Nanobody variants against heptaprenyl diphosphate synthase component 1

The target was heptaprenyl diphosphate synthase component 1 from Oceanobacillus.

Target sequence: MTARLDIYHLKELLREKMRHAYLYKHIEKPILDQAKLILLTEIIDETSLTTSQKESYIITAMLVQVALDTHEKVPATSKVDEDKGRKVAGQLNVLAGDYYSGLYYLLLSEMKEIVLIHKLANAIKEINENKMKLYYNEASTFEDYLNILTNIESLLITSVANYVDNNAYESIYREWILTNCLLREKQNYLQYGNSLLIDAGFHYTDKENKEDVLAIVNEKIGGSLQKLSLFMENYANKETILGQAIQELLKENSTLAEEG

Starting nanobody (VHH): DVQLVESGGGLVQAGGSLRLSCAASGFTLSNFAMYWGRQAPGKGREWVSGISGYRGSTAYASSVKGRFTISRDNAKNTLYLQMNNLKPEDTALYYCAREKWTNDPSFYWGQGTQVTVSS

A model of the two together, with the target as the first chain:
Amino acid sequence: MTARLDIYHLKELLREKMRHAYLYKHIEKPILDQAKLILLTEIIDETSLTTSQKESYIITAMLVQVALDTHEKVPATSKVDEDKGRKVAGQLNVLAGDYYSGLYYLLLSEMKEIVLIHKLANAIKEINENKMKLYYNEASTFEDYLNILTNIESLLITSVANYVDNNAYESIYREWILTNCLLREKQNYLQYGNSLLIDAGFHYTDKENKEDVLAIVNEKIGGSLQKLSLFMENYANKETILGQAIQELLKENSTLAEEG
Amino acid sequence: DVQLVESGGGLVQAGGSLRLSCAASGFTLSNFAMYWGRQAPGKGREWVSGISGYRGSTAYASSVKGRFTISRDNAKNTLYLQMNNLKPEDTALYYCAREKWTNDPSFYWGQGTQVTVSS
């Protein structure tokens, strides 16, 4: 392929849209999930969409992802009192609390991808249902917990992949997202002393100390890395940002990959 | 393995010129945004210049704009920094960098090459 989406241009467009929402709403600085951005860019870039459509789809989906991630940082759910006006008549708002309903509209108000936004609203519904399962401790095992977490983290991206008919490698999309999520949770724990993942490990395992829970997490990371390694053996686009990022992740964690 | 190896530093008189090189291996340089930074003795790291991936758009810190030029040679997988009209305040360890594309916003760094500008 001689022409590729310019992911650095996309990143700048996303920053511009997020800056408007940040200043206008006086909220925390939004965080852009780079692992999801490069995956989504690769999925969309392989389609027959026009360059303009490709950019629009990526921007739309990533703005929804930012809104989901920003909503996660709100400490109280009791601030969502406008459910009567929000009753399933609202587009993306049917699943979110009222505090963040304006964020979706603000971020997406200039986007014209109505069918995609509707598809993403359905994905948000599933994500929120899965989040409630974790909140009420409805997972049966730690493996079940990790599967639910993977759904939460991947459903937006996999919904886009299904929408554009580029979902043949969905299991690898999920592994890439899961691996990065696990590494992020591990690093948060090591750096800041708290992680919902480590807390879940204590809850769902009979381990008595954090080192034993970390060993389980490292084993899961290793297994996921082995799947990514196998995928890379036949991946034609090794020189793309995604291909390079997977290879670099494998190199950085080679000890875990061998043990997992 | 991603590796960045800088060269071309040295001692130069104020008003002089140097060209720094950064040999990249383990990735296709033109696919990634690349940066030059510097660290003067006892100071923190300072961003100097950047060049974007496919588009090749350049940006410069105000302290070097008009004097420094970032460029690359895709055939050699090498990044350059042409430094003209050097000043004593440009004395620093110069290094190239590439952004990691993980959820941990960090960089691959070279070891750096020393530039010393005498007055």

The mostly helical site comprised target residues R4 to H9, K11, Q34, I38, W176 and parts of the stretch from E239 to E252. Numbering is sequential along each chain and follows no antibody scheme. All structures and outcomes here were computed, and none came from a binding measurement. Each variant was built on and compared with the best design so far, called the reference.

1. N31W/W101L changed CDR1 and CDR3. N31 had hydrogen-bonded to the backbone of target E239, while W101 had touched target I7, Y8, K11, Q34, I38 and I241. The pair was predicted to improve binding and became the reference. W31 lay against target R4, E239 and T240. L101 sat among target I38, I241, Q244, A245 and E248, its backbone hydrogen-bonded to Q34. The broad ring at 31 and a reseated CDR3 may both have helped.

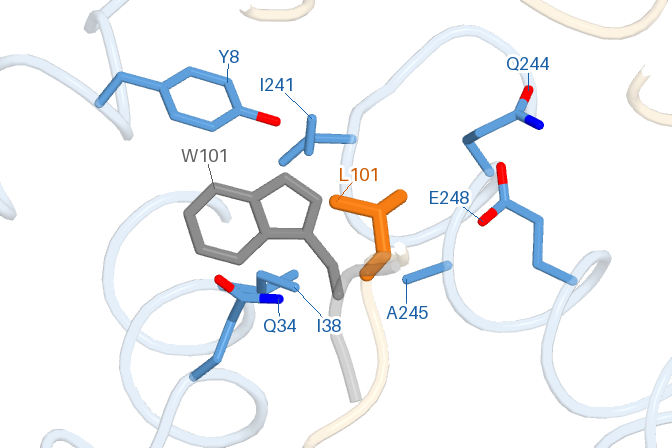
W101L beside target Y8, Q34, I38, I241 and A245, with the old side chain gray, the new one orange and target residues blue. The close-ups each come from a single predicted structure, whose polar contacts are dashed; a bond that most other predictions lack is treated as absent in the text.

2. K100S/T102I replaced two residues whose backbones had hydrogen-bonded to target Q34; K100 had also formed a salt bridge with target E252. By the model, this variant was far less likely to bind. It had no reliable placement, so new contacts could not be read. Losing a positive charge beside an acidic helix was one possible cause.

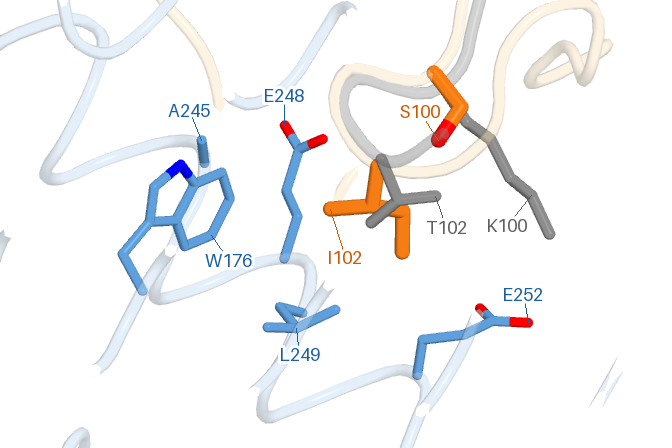
T102I and K100S with target W176, A245, E248, L249 and E252.

3. E99D/L101V/N103L altered the middle of CDR3. E99 had touched target Y8 and paired with K11, L101 had occupied the patch around target I38 and I241, and N103 had hydrogen-bonded to target D33, Q34 and A35. The mutations were predicted to impair binding severely, leaving the complex uncertain. The shorter side chains at 99 and 101 may have fallen short of their partners, and leucine lacks the hydrogen-bonding amide of asparagine.

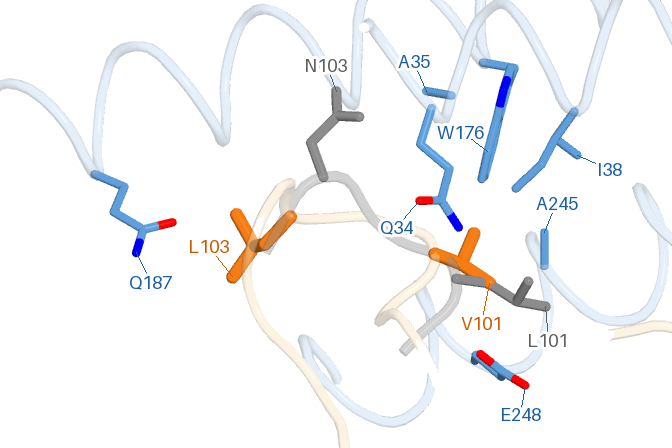
L101V and N103L near target Q34, A35, I38, W176 and A245.

4. In F32Y/K100V/L101D, the outgoing F32 had rested on target Y8 and I241, K100 had paired with target E252, and L101 had contacted target I38, I241, A245 and E248. The model rated binding much less likely and settled on no dependable arrangement. An aspartate among nonpolar residues and near target E248 was a plausible liability, though its effect was not isolated.

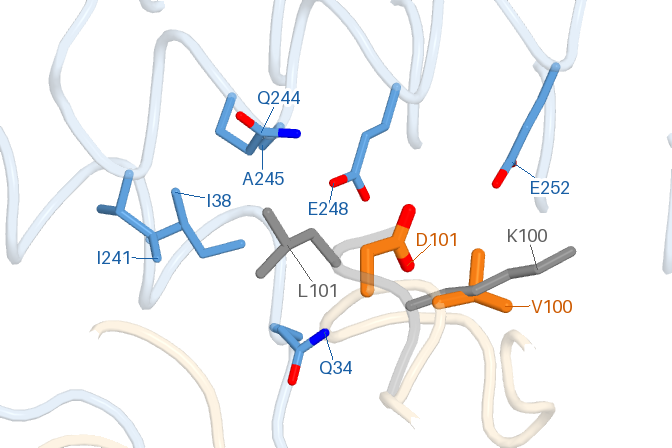
L101D and K100V, overlaid on the reference pose, with target I38, I241, E248 and E252.

5. G53A/T102I changed a CDR2 glycine that had grazed target D6 and the threonine whose backbone had bonded to target Q34. The variant was less likely to bind, by the model. A53 still only grazed D6, I102 met target L249 and E252, and binder D104 gained a salt bridge with target K11. However, binder N103 lost its hydrogen bonds to target D33, Q34 and A35, suggesting a loop shift that cost more than it gained.

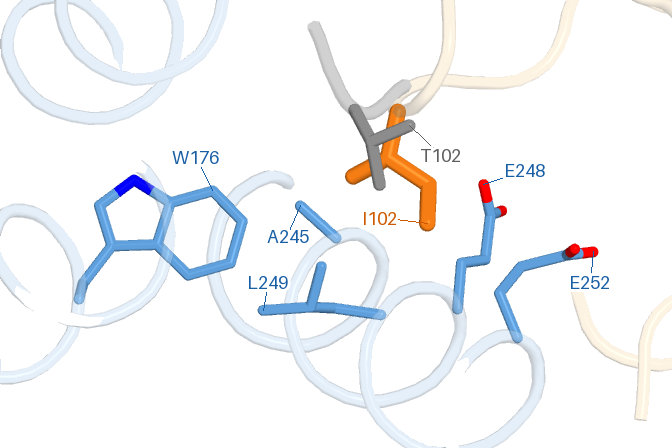
T102I alongside target W176, A245, E248, L249 and E252.

6. A33P/G53A combined the same CDR2 mutation, at the edge of target D6, with replacement of an alanine that had leaned on target Y8. This was predicted to improve binding, and both mutations were carried forward. P33 kept the Y8 contact, and A53 brushed D6 and Y8. The backbone of binder L101 gained a hydrogen bond to target E248, while binder E99 and K100 lost their bonds to target K11 and Q34, respectively. These contacts did not clearly explain the gain; proline may have stiffened the end of CDR1 in a useful shape.

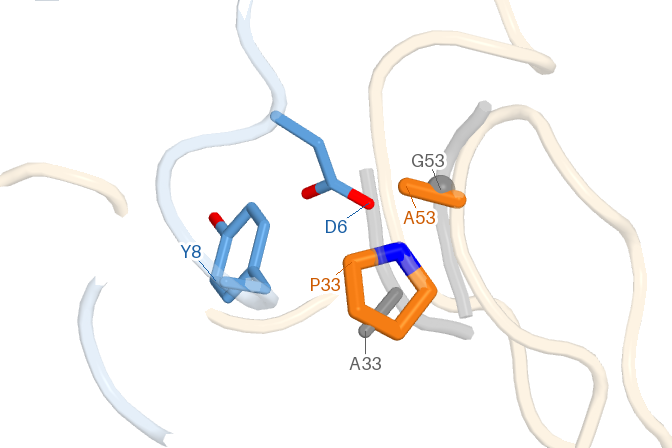
A33P and G53A next to target D6 and Y8.

7. W31D/N103D introduced two acidic residues. W31 had covered target E239, T240 and I241, whereas N103 had no lasting contact in this reference. By the model, binding became far less likely. Both aspartates made only glancing contact, and binder V2, G26 and F32 lost contacts with target E248, Q244 and I241, although E99 and K100 regained some. Exchanging a large ring for a negative charge near target E239 probably loosened CDR1.

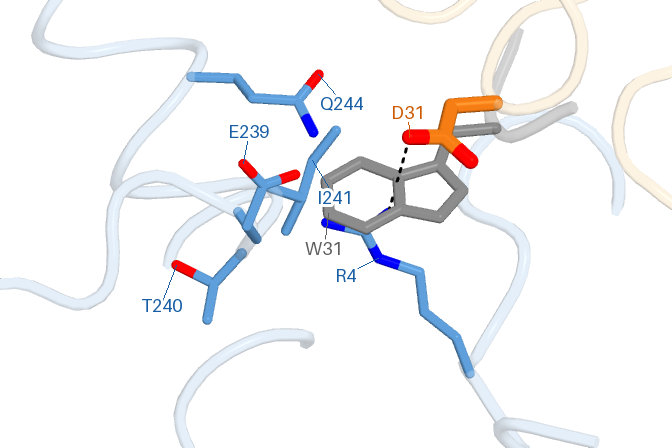
W31D with target R4, E239, T240, I241 and Q244.

8. F32Y/L101F enlarged two side chains. F32 had touched target Y8 and I241, and L101 had lain along target Q244, A245 and E248. The pair was predicted to impair binding greatly, and the nanobody could not be placed with confidence. The added hydroxyl, the bulkier ring at 101, or both may have crowded the interface.

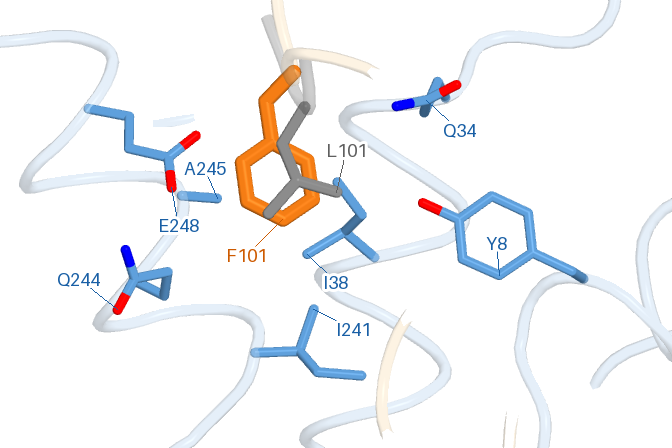
L101F among target Y8, Q34, I38, I241, Q244, A245 and E248.

9. K100H/L101Y replaced a lysine then only skimming target Q34 and E248, along with the leucine set against target Q244, A245 and E248. This variant was much less likely to bind, by the model, and yielded no trustworthy complex. The result was consistent with an aromatic ring fitting poorly at 101, although the histidine could also have contributed.

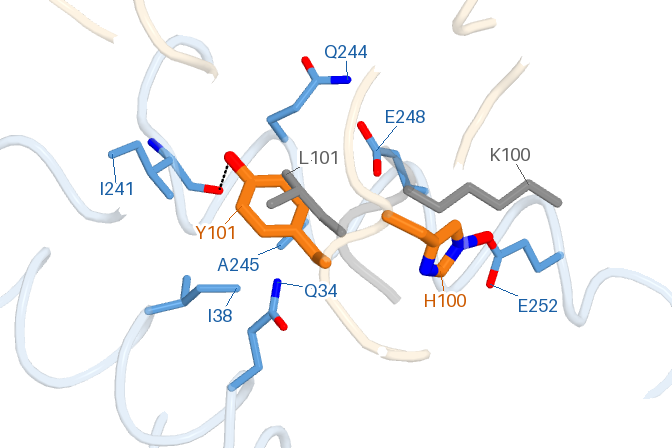
L101Y and K100H with target Q34, I38, A245, E248 and E252.

10. P33A/Y54R/Y108F involved all three CDRs. P33 had contacted target Y8, Y54 had rested against target R4 and D6, and Y108 had hydrogen-bonded to target E248. The set was predicted to impair binding sharply, with no clear binding geometry. Possible causes included a more flexible CDR1, repulsion between the new arginine and target R4, and loss of the hydroxyl at 108.

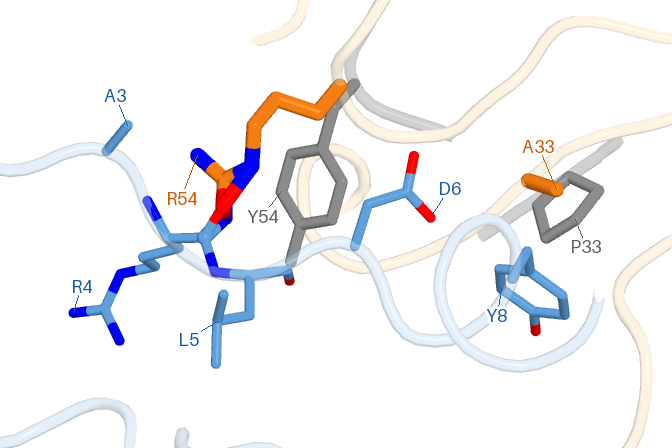
Y54R and P33A beside target R4, L5, D6 and Y8.

11. T102I/D104P/P105G rewrote the later part of CDR3. T102 had touched target E248 and L249 and hydrogen-bonded to E252. D104 had sat near the like charge of target E252, and P105 had made no consistent contact. The variant was more likely to bind, by the model, and became the reference. I102 reached target W176, A245 and L249, P104 met target Q34, and G105 stayed free. Because T102I had also appeared in two unfavorable variants, its value probably depended on context. Here, removing the acid and moving the proline may have let it enter the nonpolar patch.

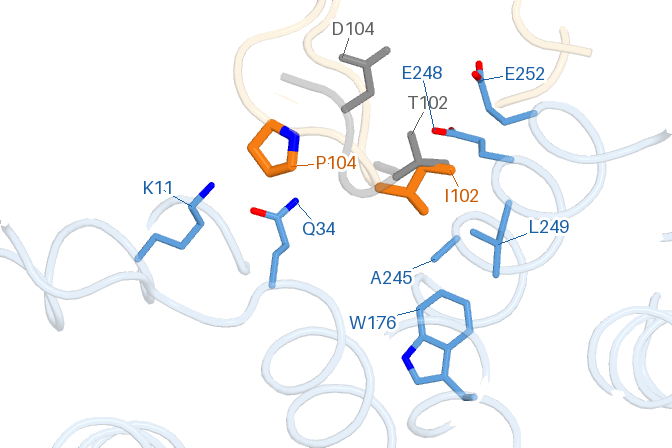
T102I and D104P with target Q34, W176, A245, L249 and E252.

12. W31D/I102S put small polar residues at two positions. W31 had spanned target R4, E239, T240 and I241, and I102 had contacted target W176, A245 and L249. The mutations were predicted to impair binding strongly. D31 formed a salt bridge with target R4, S102 retained only L249, and binder V2, G26 and F32 lost contacts. The new charge pair apparently could not replace the buried nonpolar surface.

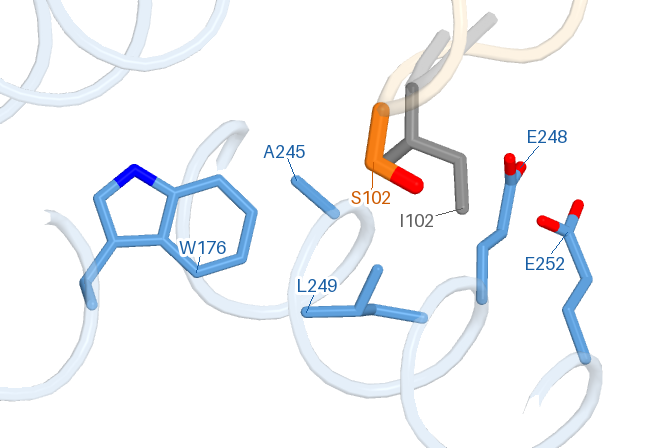
I102S near target W176, A245, E248, L249 and E252.

13. W31Q/I102V revisited the tryptophan over target E239 to I241 and the isoleucine against target W176, A245 and L249. The model rated this variant less likely to bind. Q31 hydrogen-bonded to target Q244, and V102 touched target A245, E248 and L249 but missed W176. Binder V2 and G26 again lost their contacts. The setback was milder than with W31D/I102S, perhaps because 31 stayed neutral and 102 stayed hydrophobic.

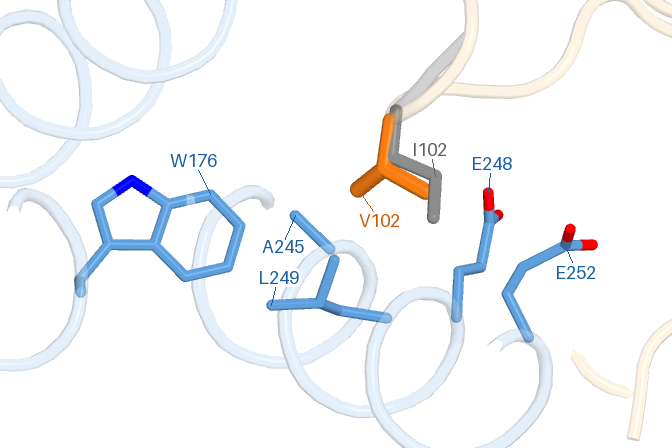
I102V with target W176, A245, E248, L249 and E252.

14. F32L/L101K exchanged the ring lying on target Y8 and I241 and the leucine nestled among target I38, I241, Q244 and A245. By the model, binding was far less likely, and no credible placement emerged. Burying a lysine charge in a largely nonpolar patch was probably costly, and leucine at 32 may have covered less of the target than phenylalanine.

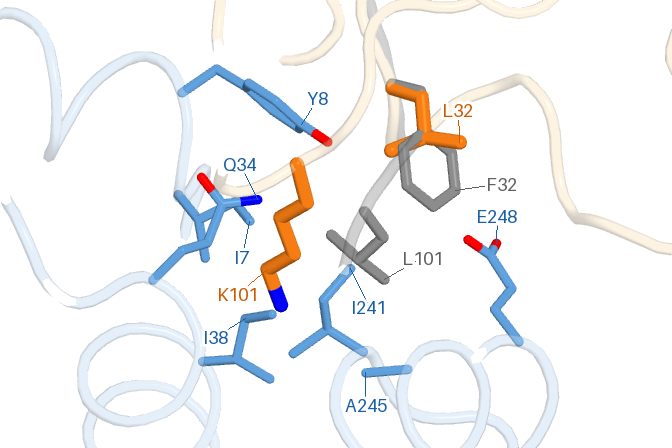
L101K and F32L, overlaid on the reference pose, with target Y8, I38, I241 and A245.

15. In F32M/E99L/P104S, the original F32 had touched target Y8 and I241, E99 had brushed target Y8 and K11, and P104 had rested on target Q34. The combination was predicted to impair binding heavily. M32 and L99 both contacted Y8, but S104 made only marginal contact. Neither M32 nor binder W31 held target I241, and binder I102 lost target A245. Replacing two rigid rings with flexible residues may have loosened both loops.

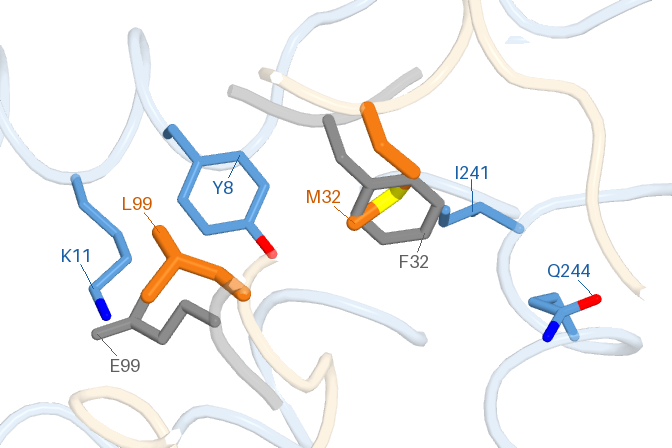
F32M and E99L beside target Y8, K11, I241 and Q244.

16. R98L/I102L replaced the arginine salt-bridged to target E248 and the isoleucine on target W176, A245 and L249. The variant was far less likely to bind, by the model. L102 kept those partners, added target A35 and formed a backbone hydrogen bond to E248. L98 had no stable contact, and binder D1, V2 and L101 lost their packing against target K251, E248 and I241, respectively. The missing salt bridge seemed the likelier cause, although neither mutation was tested alone.

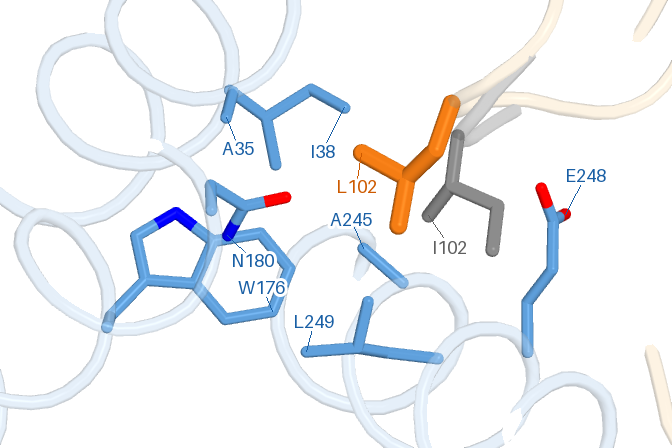
I102L among target A35, W176, A245, E248 and L249.

The best design was variant 11, which carried N31W/A33P/G53A/W101L/T102I/D104P/P105G relative to the start. By the model, it was far more likely to bind than the starting nanobody, and its interface was predicted with confidence.

Final sequence: DVQLVESGGGLVQAGGSLRLSCAASGFTLSWFPMYWGRQAPGKGREWVSGISAYRGSTAYASSVKGRFTISRDNAKNTLYLQMNNLKPEDTALYYCAREKLINPGSFYWGQGTQVTVSS

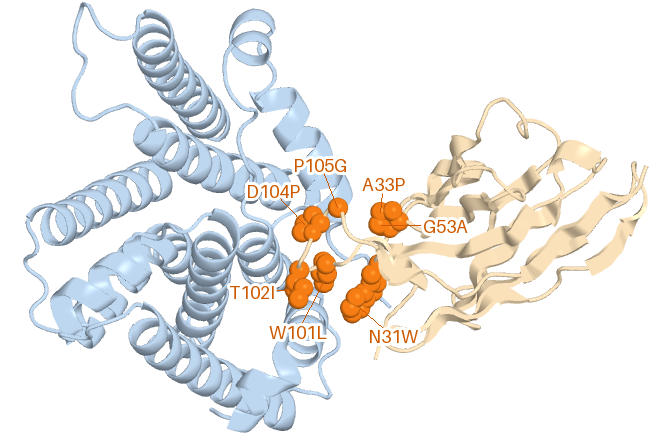
The whole final complex, with the target pale blue, the binder pale orange and side chains that differ from the start as orange spheres.

The predictions favored hydrophobic contacts from two binder loops. In CDR1, these came from a large aromatic at 31 over target E239 to I241, phenylalanine at 32 against target Y8 and I241, and proline at 33 beside Y8. In CDR3, they came from leucine at 101 against target I38, I241 and A245, and isoleucine at 102 reaching target W176 and L249, the latter favored only together with P104 and G105.

Around this core, the favored designs kept binder Y54 against target R4 and D6 and supplied partners for the charged target helix: binder R98 and Y108 for E248, K100 for E252, and D1 for K251. The predictions disfavored variants with charged, aromatic or shorter residues at 101, polar residues at 31, smaller residues in place of I102, or any tested replacement of F32, R98 or K100. Every variant combined mutations, so these preferences at single positions remain inferences.